Q: What is the starting design, and how does it sit on its target?

A: It is an antibody Fv against a carrier domain-containing protein from Bacteriovoracales. The structures are models, so every effect on binding is a prediction rather than a measurement.

Target: MASEKEVKDLISEITGIESEKISNDQEFKSDLQMDSIAIADLISSLEEDFEIVIEQEKAMEIKTVAQLLEHIS

Starting Fv: VH: EVQLQQSGADLVKPGASVKLSCTASGFTSNNYFIHWVKQRPEQGLEWIGRINTGSGGTKYDPKFQGKATITTDTSSNTAYLQLSSLTSEDTAVYYCASLRPLSGLGLAYWGQGTSVTVSS VL: DIQMTQSPASLSASVGETVTITCRASGNIGFRLAWYQQKQGKSPQLLVYSVSNLADGVPSRFSGSGSGTQYSLKINSLQPEDFGSYYCQHPRGGAMTFGGGTKLEIK

Folding the sequences together gives this model.
Amino acid sequence: MASEKEVKDLISEITGIESEKISNDQEFKSDLQMDSIAIADLISSLEEDFEIVIEQEKAMEIKTVAQLLEHIS
Amino acid sequence: EVQLQQSGADLVKPGASVKLSCTASGFTSNNYFIHWVKQRPEQGLEWIGRINTGSGGTKYDPKFQGKATITTDTSSNTAYLQLSSLTSEDTAVYYCASLRPLSGLGLAYWGQGTSVTVSS
Amino acid sequence: DIQMTQSPASLSASVGETVTITCRASGNIGFRLAWYQQKQGKSPQLLVYSVSNLADGVPSRFSGSGSGTQYSLKINSLQPEDFGSYYCQHPRGGAMTFGGGTKLEIK
Repeated sequence: MASEKEVKDLISEITGIESEKISNDQEFKSDLQMDSIAIADLISSLEEDFEIVIEQEKAMEIKTVAQLLEHIS
Repeated sequence: EVQLQQSGADLVKPGASVKLSCTASGFTSNNYFIHWVKQRPEQGLEWIGRINTGSGGTKYDPKFQGKATITTDTSSNTAYLQLSSLTSEDTAVYYCASLRPLSGLGLAYWGQGTSVTVSS
Repeated sequence: DIQMTQSPASLSASVGETVTITCRASGNIGFRLAWYQQKQGKSPQLLVYSVSNLADGVPSRFSGSGSGTQYSLKINSLQPEDFGSYYCQHPRGGAMTFGGGTKLEIK
């Protein structure tokens, strides 16, 4: 399974926020300042890099880093 | 555990085609990727391409466009690499490989390799 | 199009020595780097993923490090089973780019 560190590295790549400063309770939109395009890039990267497929409707329900990590665990 | 079993060695003539197989076991989902890697004698590793076994979607290194065709048969958990218009440059060992299920950025499982020798 | 340059191409060392193999990327690759070991006549085996994470069963004498464009694999206290070829690899977007390899020989 993708590690918490690897997922935070993907978020860091997209946002420019250092991986070490990303916490699990942060919301993608309000805390990490990700718009819908950035969130779609994250979901696409999970499939392309980790071979994890998240269906579009499920992806819309994921709001926090912790929720994403629980889904892919 | 995941295991990848490849087809046996082939000796083929220039201009012919060959189709190599890679049969997977131990995956808990039908939605995994199989990568193909070429290694010429005494040379390094070259990525050819990969297939998403769930969707059938493929991606290729540009230098293998037109040379390689990757397909899958999900009913038998087998991926195929077809090489066309063979030349001596295609003489190599061909590996299939995959990530660990739901894993990070690394090819954790490798088949044993299939030797293809193109000889007149 | 990221290119990976590995150095040295070959290296001779004795059991018990510490060696470092280097991989340079033509652009910033961040965490997207893995290392593989290939013994003569065998399939490659994953050693390190995401720069510094050891794959399952890999001894702690192996370590990966680096950032930006410069990455290293360090092998402390070489053992007889460590001789073989080593490859770095950059994965992005489902595609993979291998370095040219480093052949590690005894003595």

Numbering runs sequentially along each chain. Antibody residues are marked HC (heavy chain) or LC (light chain), and unmarked residues are the target's.

The Fv covers an acidic, largely helical surface. HC Phe33 and HC His35 meet Glu51, while HC Leu99 and HC Leu105 rest against Phe50, and the CDR-H3 backbone hydrogen-bonds to Met1. LC Arg32 forms salt bridges with Glu13 and Asp49, and LC Phe31 leans on Asp9 and Leu10.

Q: The first variant is HC Phe33→Trp/LC Asn53→Ser. The phenylalanine lies against Glu51, and the asparagine grazes Glu6. What happens?

A: Predicted affinity is about unchanged, so the starting design remains the template, the best design so far. The tryptophan still covers Glu51, and the serine brushes Lys5. HC Arg50 gains a salt bridge to Glu51 and LC Arg92 one to Asp49, but CDR-L3 loses backbone hydrogen bonds, which may cancel the gain.

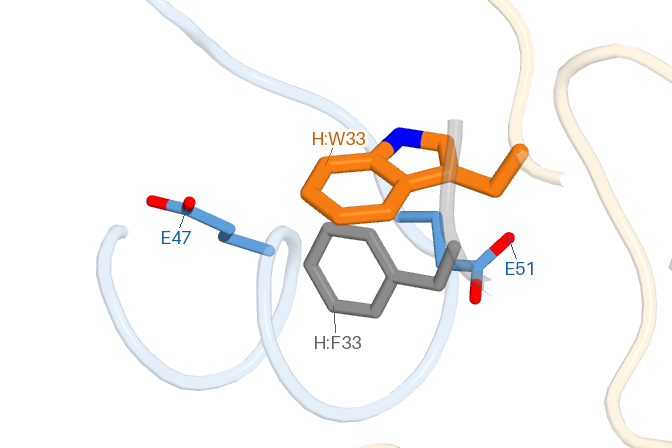
HC Phe33→Trp near Glu47 and Glu51, with the old side chain gray, the new one orange and target residues blue. Each close-up shows one of several predicted models, with close polar atoms joined by dashes; the text goes by what most predictions agree on, which may be fewer bonds.

Q: What about HC Phe33→Asn/HC Leu99→Tyr/LC Gly93→Tyr? The first two touch Glu51, the leucine also meets Phe50, and the glycine's backbone bonds to Asp49.

A: Computed binding goes down sharply, and no reliable pose emerges. Losing a ring while crowding in tyrosines may spoil the fit around Glu51.

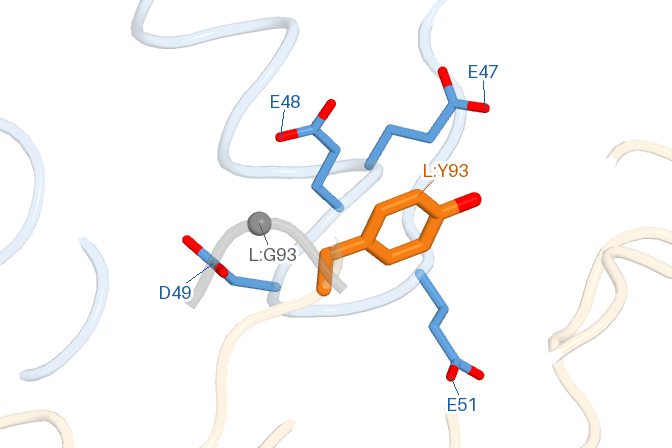
LC Gly93→Tyr, laid onto the template's pose, with Glu47, Glu48, Asp49 and Glu51.

Q: And HC Phe33→Tyr/HC Leu102→Gly/HC Ser103→Glu? Besides the ring on Glu51, this changes a leucine that touches and backbone-bonds to Met1, and a serine that skims it.

A: It scores below the template. Its placement is uncertain, though glycine could plausibly loosen CDR-H3.

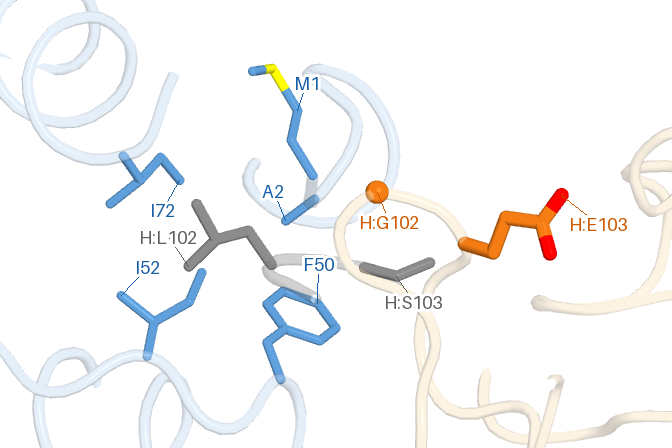
HC Leu102→Gly/HC Ser103→Glu, overlaid on the template's pose, near Met1, Phe50 and Ile52.

Q: In HC Asn31→Leu/HC Lys59→Pro/LC Phe31→Tyr, the old residues respectively graze Val53, graze Glu48, and lie against Asp9 and Leu10. How does it fare?

A: Predicted affinity falls. With no dependable pose, the cause is unclear, but proline might strain the CDR-H2 backbone.

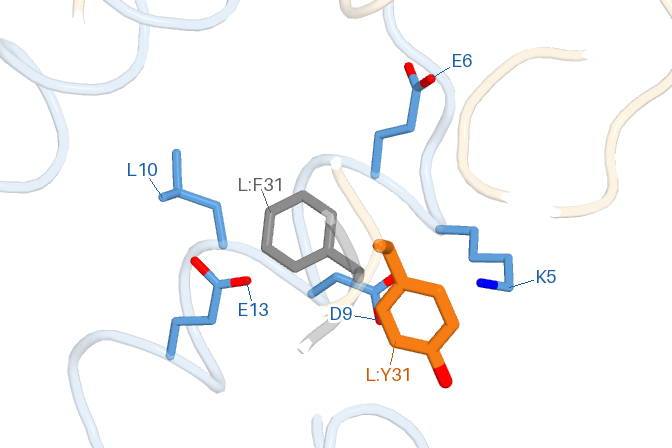
LC Phe31→Tyr beside Asp9, Leu10 and Glu13.

Q: HC Lys59→Gln/HC Leu99→Asp replaces the lysine near Glu48 and the leucine against Phe50 and Glu51. What follows?

A: It comes out behind in the prediction, without a settled pose. Both mutations make the Fv more negative, which probably suits this acidic patch poorly.

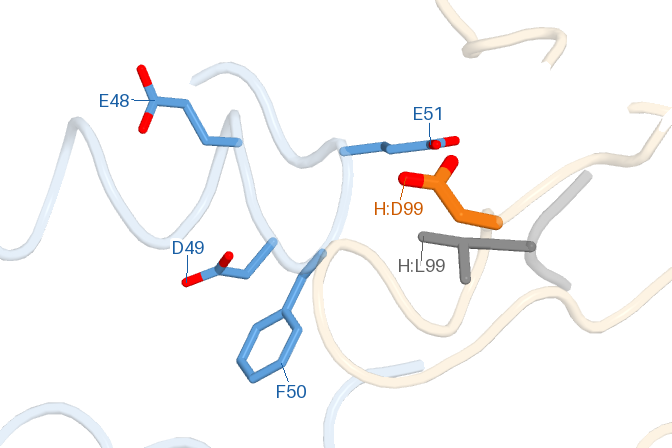
HC Leu99→Asp, placed on the template's pose, near Asp49, Phe50 and Glu51.

Q: HC Phe33→Trp/LC Asn53→Ser/LC Pro91→Lys repeats the first variant's mutations, near Glu51 and Glu6, and also replaces a CDR-L3 proline with no steady target contact. What is predicted?

A: Predicted affinity rises, and this becomes the template. LC Lys91 forms a salt bridge with Glu51, lies along Asp49 and hydrogen-bonds to its backbone. HC Trp33 now spreads over Glu47, Glu51 and Val53, and HC Arg50 again pairs with Glu51. Only the lysine distinguishes this from the first variant, so it earns credit in this background, probably by bringing positive charge between the acids.

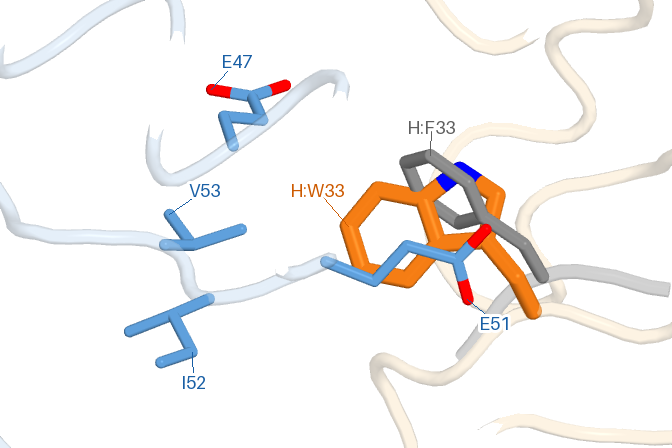
HC Phe33→Trp with Glu47, Glu51, Ile52 and Val53.

Q: Consider HC Leu105→Ala/LC Arg32→Met/LC Ser50→Ala. The leucine covers Asp49 and Phe50, the arginine pairs with Glu13 and Asp49, and the serine hydrogen-bonds to Lys5 and Glu6.

A: It scores far below the template and has no trustworthy pose. Nonpolar bulk, positive charge and a hydroxyl go together, and any could matter.

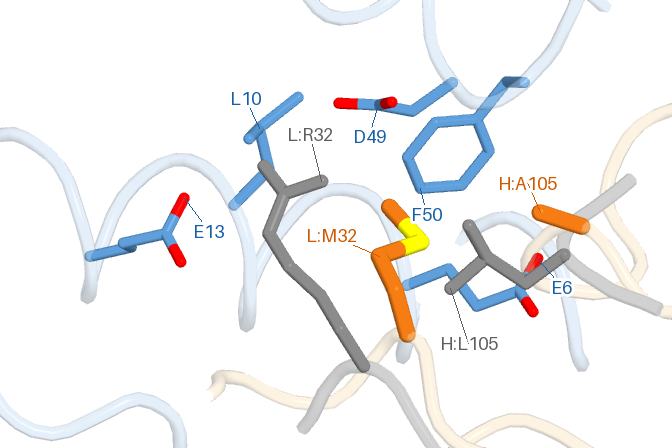
LC Arg32→Met/HC Leu105→Ala, laid onto the template's pose, near Glu13, Asp49 and Phe50.

Q: What of HC Trp33→Phe/HC Leu99→Pro/LC Phe31→Asn? The tryptophan spans Glu47, Glu51 and Val53, the leucine meets Phe50 and Glu51, and the phenylalanine reaches Asp9, Leu10, Glu13 and Phe50.

A: Predicted affinity falls steeply, and the model cannot place the Fv with confidence. Each mutation trims nonpolar surface, which likely weakens packing.

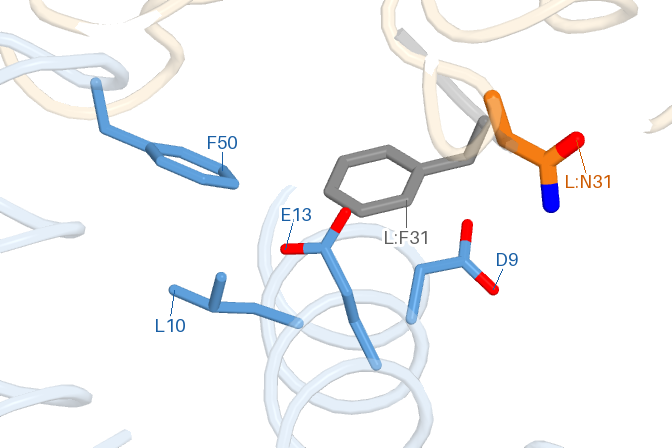
LC Phe31→Asn, overlaid on the template's pose, with Asp9, Leu10, Glu13 and Phe50.

Q: HC Leu99→Arg/LC Gly94→Ala changes that same leucine and a glycine whose backbone bonds to Asp49. Where does it land?

A: Far behind in the prediction, with no clear pose. Despite the nearby acids, arginine may fit badly beside Phe50, or the loop may need glycine's flexibility.

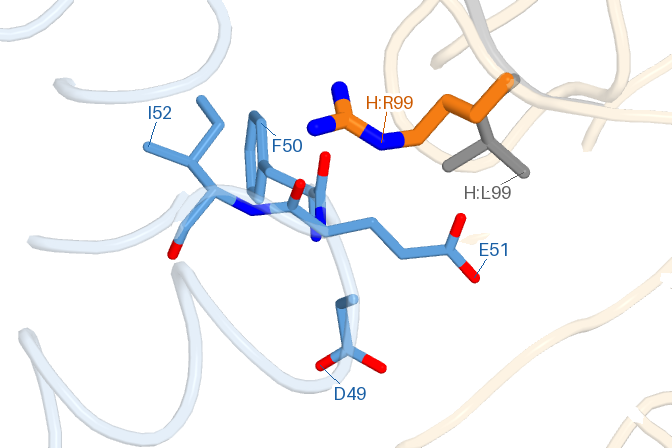
HC Leu99→Arg, placed on the template's pose, near Asp49, Phe50, Glu51 and Ile52.

Q: And HC Leu102→Asp/HC Ser103→Glu? In this template the leucine only brushes Ile52 and Ile72, and the serine Ala2 and Glu6.

A: Computed binding goes up, and both mutations are carried forward. HC Asp102 makes a backbone-to-backbone hydrogen bond with Met1, and HC Pro101 settles against Met1, while HC Glu103 has no steady contact. Neither acid forms a salt bridge, so the benefit may come from how the loop sits.

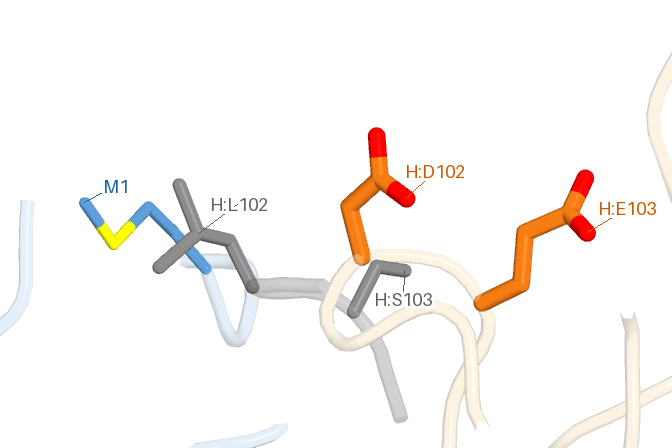
HC Leu102→Asp/HC Ser103→Glu near Met1, with the old binder laid onto the new pose.

Q: LC Tyr49→Ile/LC Lys91→Asn replaces a framework tyrosine against Glu6 and the lysine engaging Asp49 and Glu51. What is the result?

A: Predicted affinity falls a long way, leaving the pose unresolved. Asparagine lacks lysine's reach and charge, a likely cause, although the lost ring may contribute.

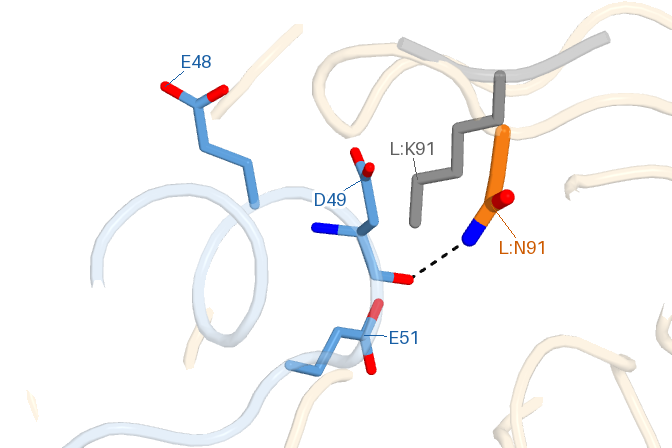
LC Lys91→Asn beside Glu48, Asp49 and Glu51.

Q: How about HC Leu99→Lys/LC Gly94→Tyr, at the leucine on Phe50 and Glu51 and the glycine bonded to Asp49?

A: Computed binding goes down heavily. HC Lys99 keeps the leucine's contacts and hydrogen-bonds to the Phe50 backbone, but LC Tyr94 only grazes Glu48, losing the bond to Asp49. LC Lys91 also loses its salt bridge to Glu51, suggesting that CDR-L3 is displaced.

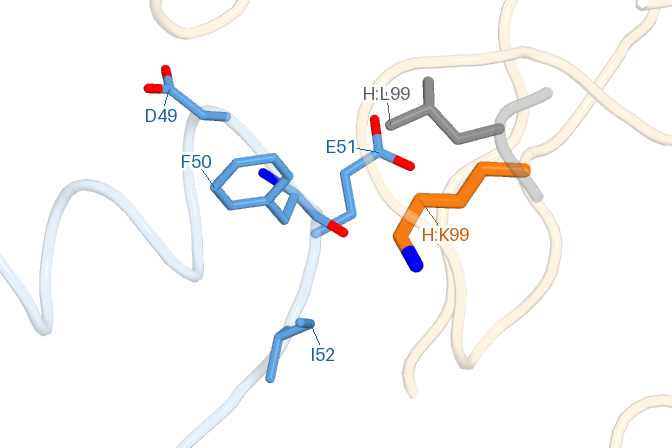
HC Leu99→Lys with Asp49, Phe50, Glu51 and Ile52.

Q: In HC Trp33→Phe/HC Leu105→Ile/LC Arg92→Asp, the tryptophan covers Glu47, Glu51 and Val53, the leucine covers Asp49 and Phe50, and the arginine pairs with Glu13. What happens?

A: The variant scores far below the template. HC Phe33 keeps only Glu51, HC Ile105 keeps only Phe50, and LC Asp92 sits close to the like-charged Asp49. Reduced packing and repulsion probably add up.

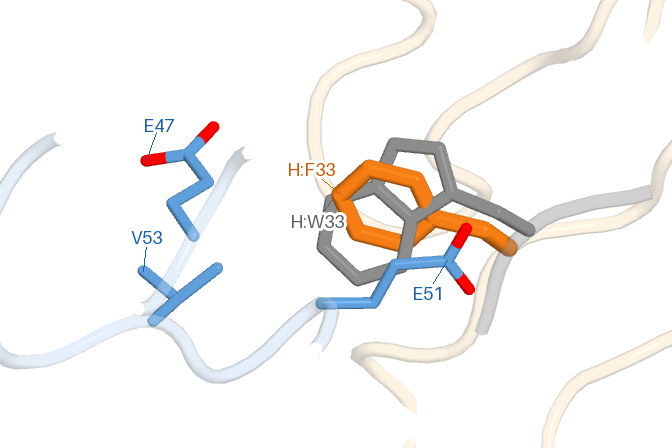
HC Trp33→Phe with Glu47, Glu51 and Val53.

Q: What about HC Asp102→Ser/HC Leu105→Val/LC Gly94→Asp? The aspartate and glycine bond through their backbones to Met1 and Asp49, respectively, and the leucine lies on Asp49 and Phe50.

A: It comes out behind in the prediction. Both backbone bonds disappear, HC Val105 touches Phe50 alone, and LC Asp94 just brushes Glu48. As with isoleucine, a side chain branched near the backbone seems to miss Asp49.

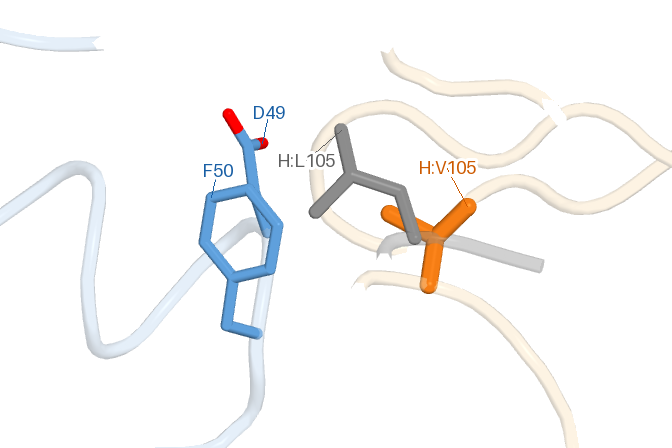
HC Leu105→Val beside Asp49 and Phe50.

Q: Take HC Asn31→Asp/HC Arg50→Glu/LC Phe31→Tyr. The asparagine skims Val53, the arginine bonds to Glu51 and the Glu48 backbone, and the phenylalanine meets Asp9, Leu10 and Phe50.

A: Computed binding goes far down, and no convincing pose is found. Reversing the charge facing Glu51 is a plausible cause, though it is not isolated.

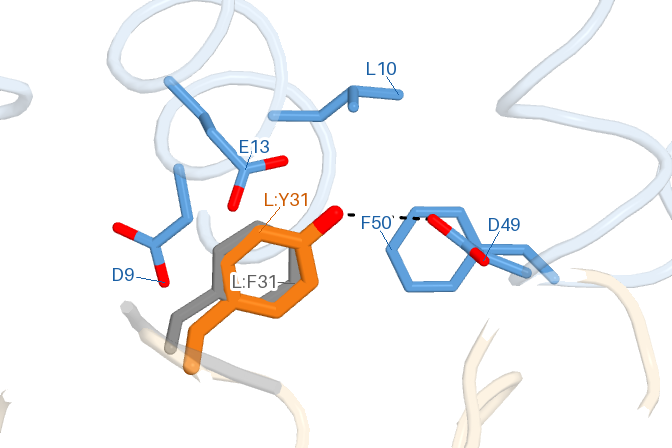
LC Phe31→Tyr near Asp9, Leu10, Glu13 and Phe50.

Q: And HC Ala108→Ser/LC Arg92→Lys/LC Gly93→Asn? The alanine has no steady contact, the arginine pairs with Glu13, and the glycine's backbone bonds to Asp49.

A: Predicted affinity rises, making this the template. LC Asn93 keeps the backbone bond, LC Lys92 gives up Glu13 and grazes Asp49, and HC Ser108 has no steady contact. HC Gly104 gains a backbone hydrogen bond to Glu6, while HC Arg50 loses its bond to Glu48. These exchanges do not clearly explain the gain.

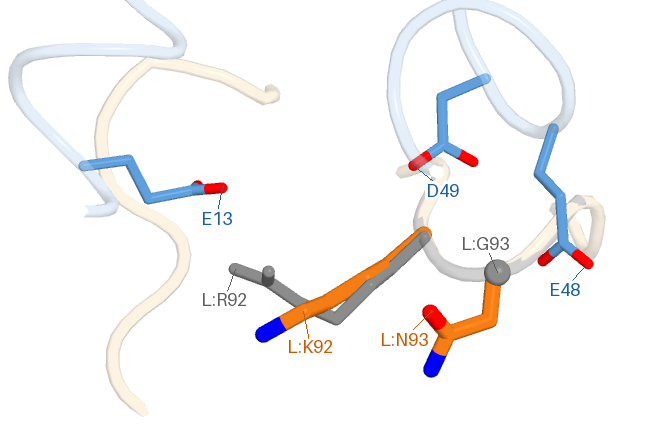
LC Gly93→Asn/LC Arg92→Lys with Glu13, Glu48 and Asp49.

Q: Which design is best overall?

A: That last variant, which comes out far ahead of the start in the prediction, with a moderately confident interface. It carries HC Phe33→Trp/Leu102→Asp/Ser103→Glu/Ala108→Ser and LC Asn53→Ser/Pro91→Lys/Arg92→Lys/Gly93→Asn.

Final Fv: VH: EVQLQQSGADLVKPGASVKLSCTASGFTSNNYWIHWVKQRPEQGLEWIGRINTGSGGTKYDPKFQGKATITTDTSSNTAYLQLSSLTSEDTAVYYCASLRPDEGLGLSYWGQGTSVTVSS VL: DIQMTQSPASLSASVGETVTITCRASGNIGFRLAWYQQKQGKSPQLLVYSVSSLADGVPSRFSGSGSGTQYSLKINSLQPEDFGSYYCQHKKNGAMTFGGGTKLEIK

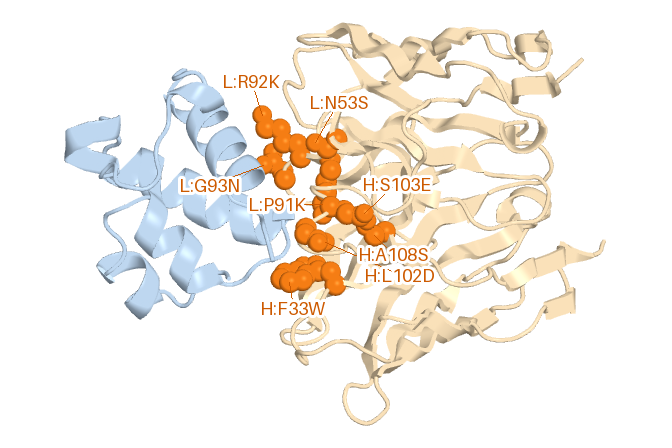
The final complex, with the target pale blue, the binder pale orange and side chains that differ from the start as orange spheres.

Q: What does this target want from a binder?

A: The predictions favor positive charge placed at its acids: LC Lys91 at Asp49 and Glu51, and LC Arg32 at Glu13 and Asp49. They favor nonpolar side chains around Phe50, from HC Leu99, HC Leu105 and LC Phe31, and a broad ring at HC Trp33, with HC His35 hydrogen-bonding to Glu51. Backbone bonds complete the interface, from CDR-H3 to Met1 and Glu6 and from LC Asn93 and LC Gly94 to Asp49.

They disfavor acids facing the stretch from Glu48 to Glu51, although acids are accepted at HC positions 102 and 103. Every variant replacing HC Leu99, HC Leu105, LC Phe31 or LC Gly94 scores lower, but always alongside other mutations, so those individual preferences remain inferences.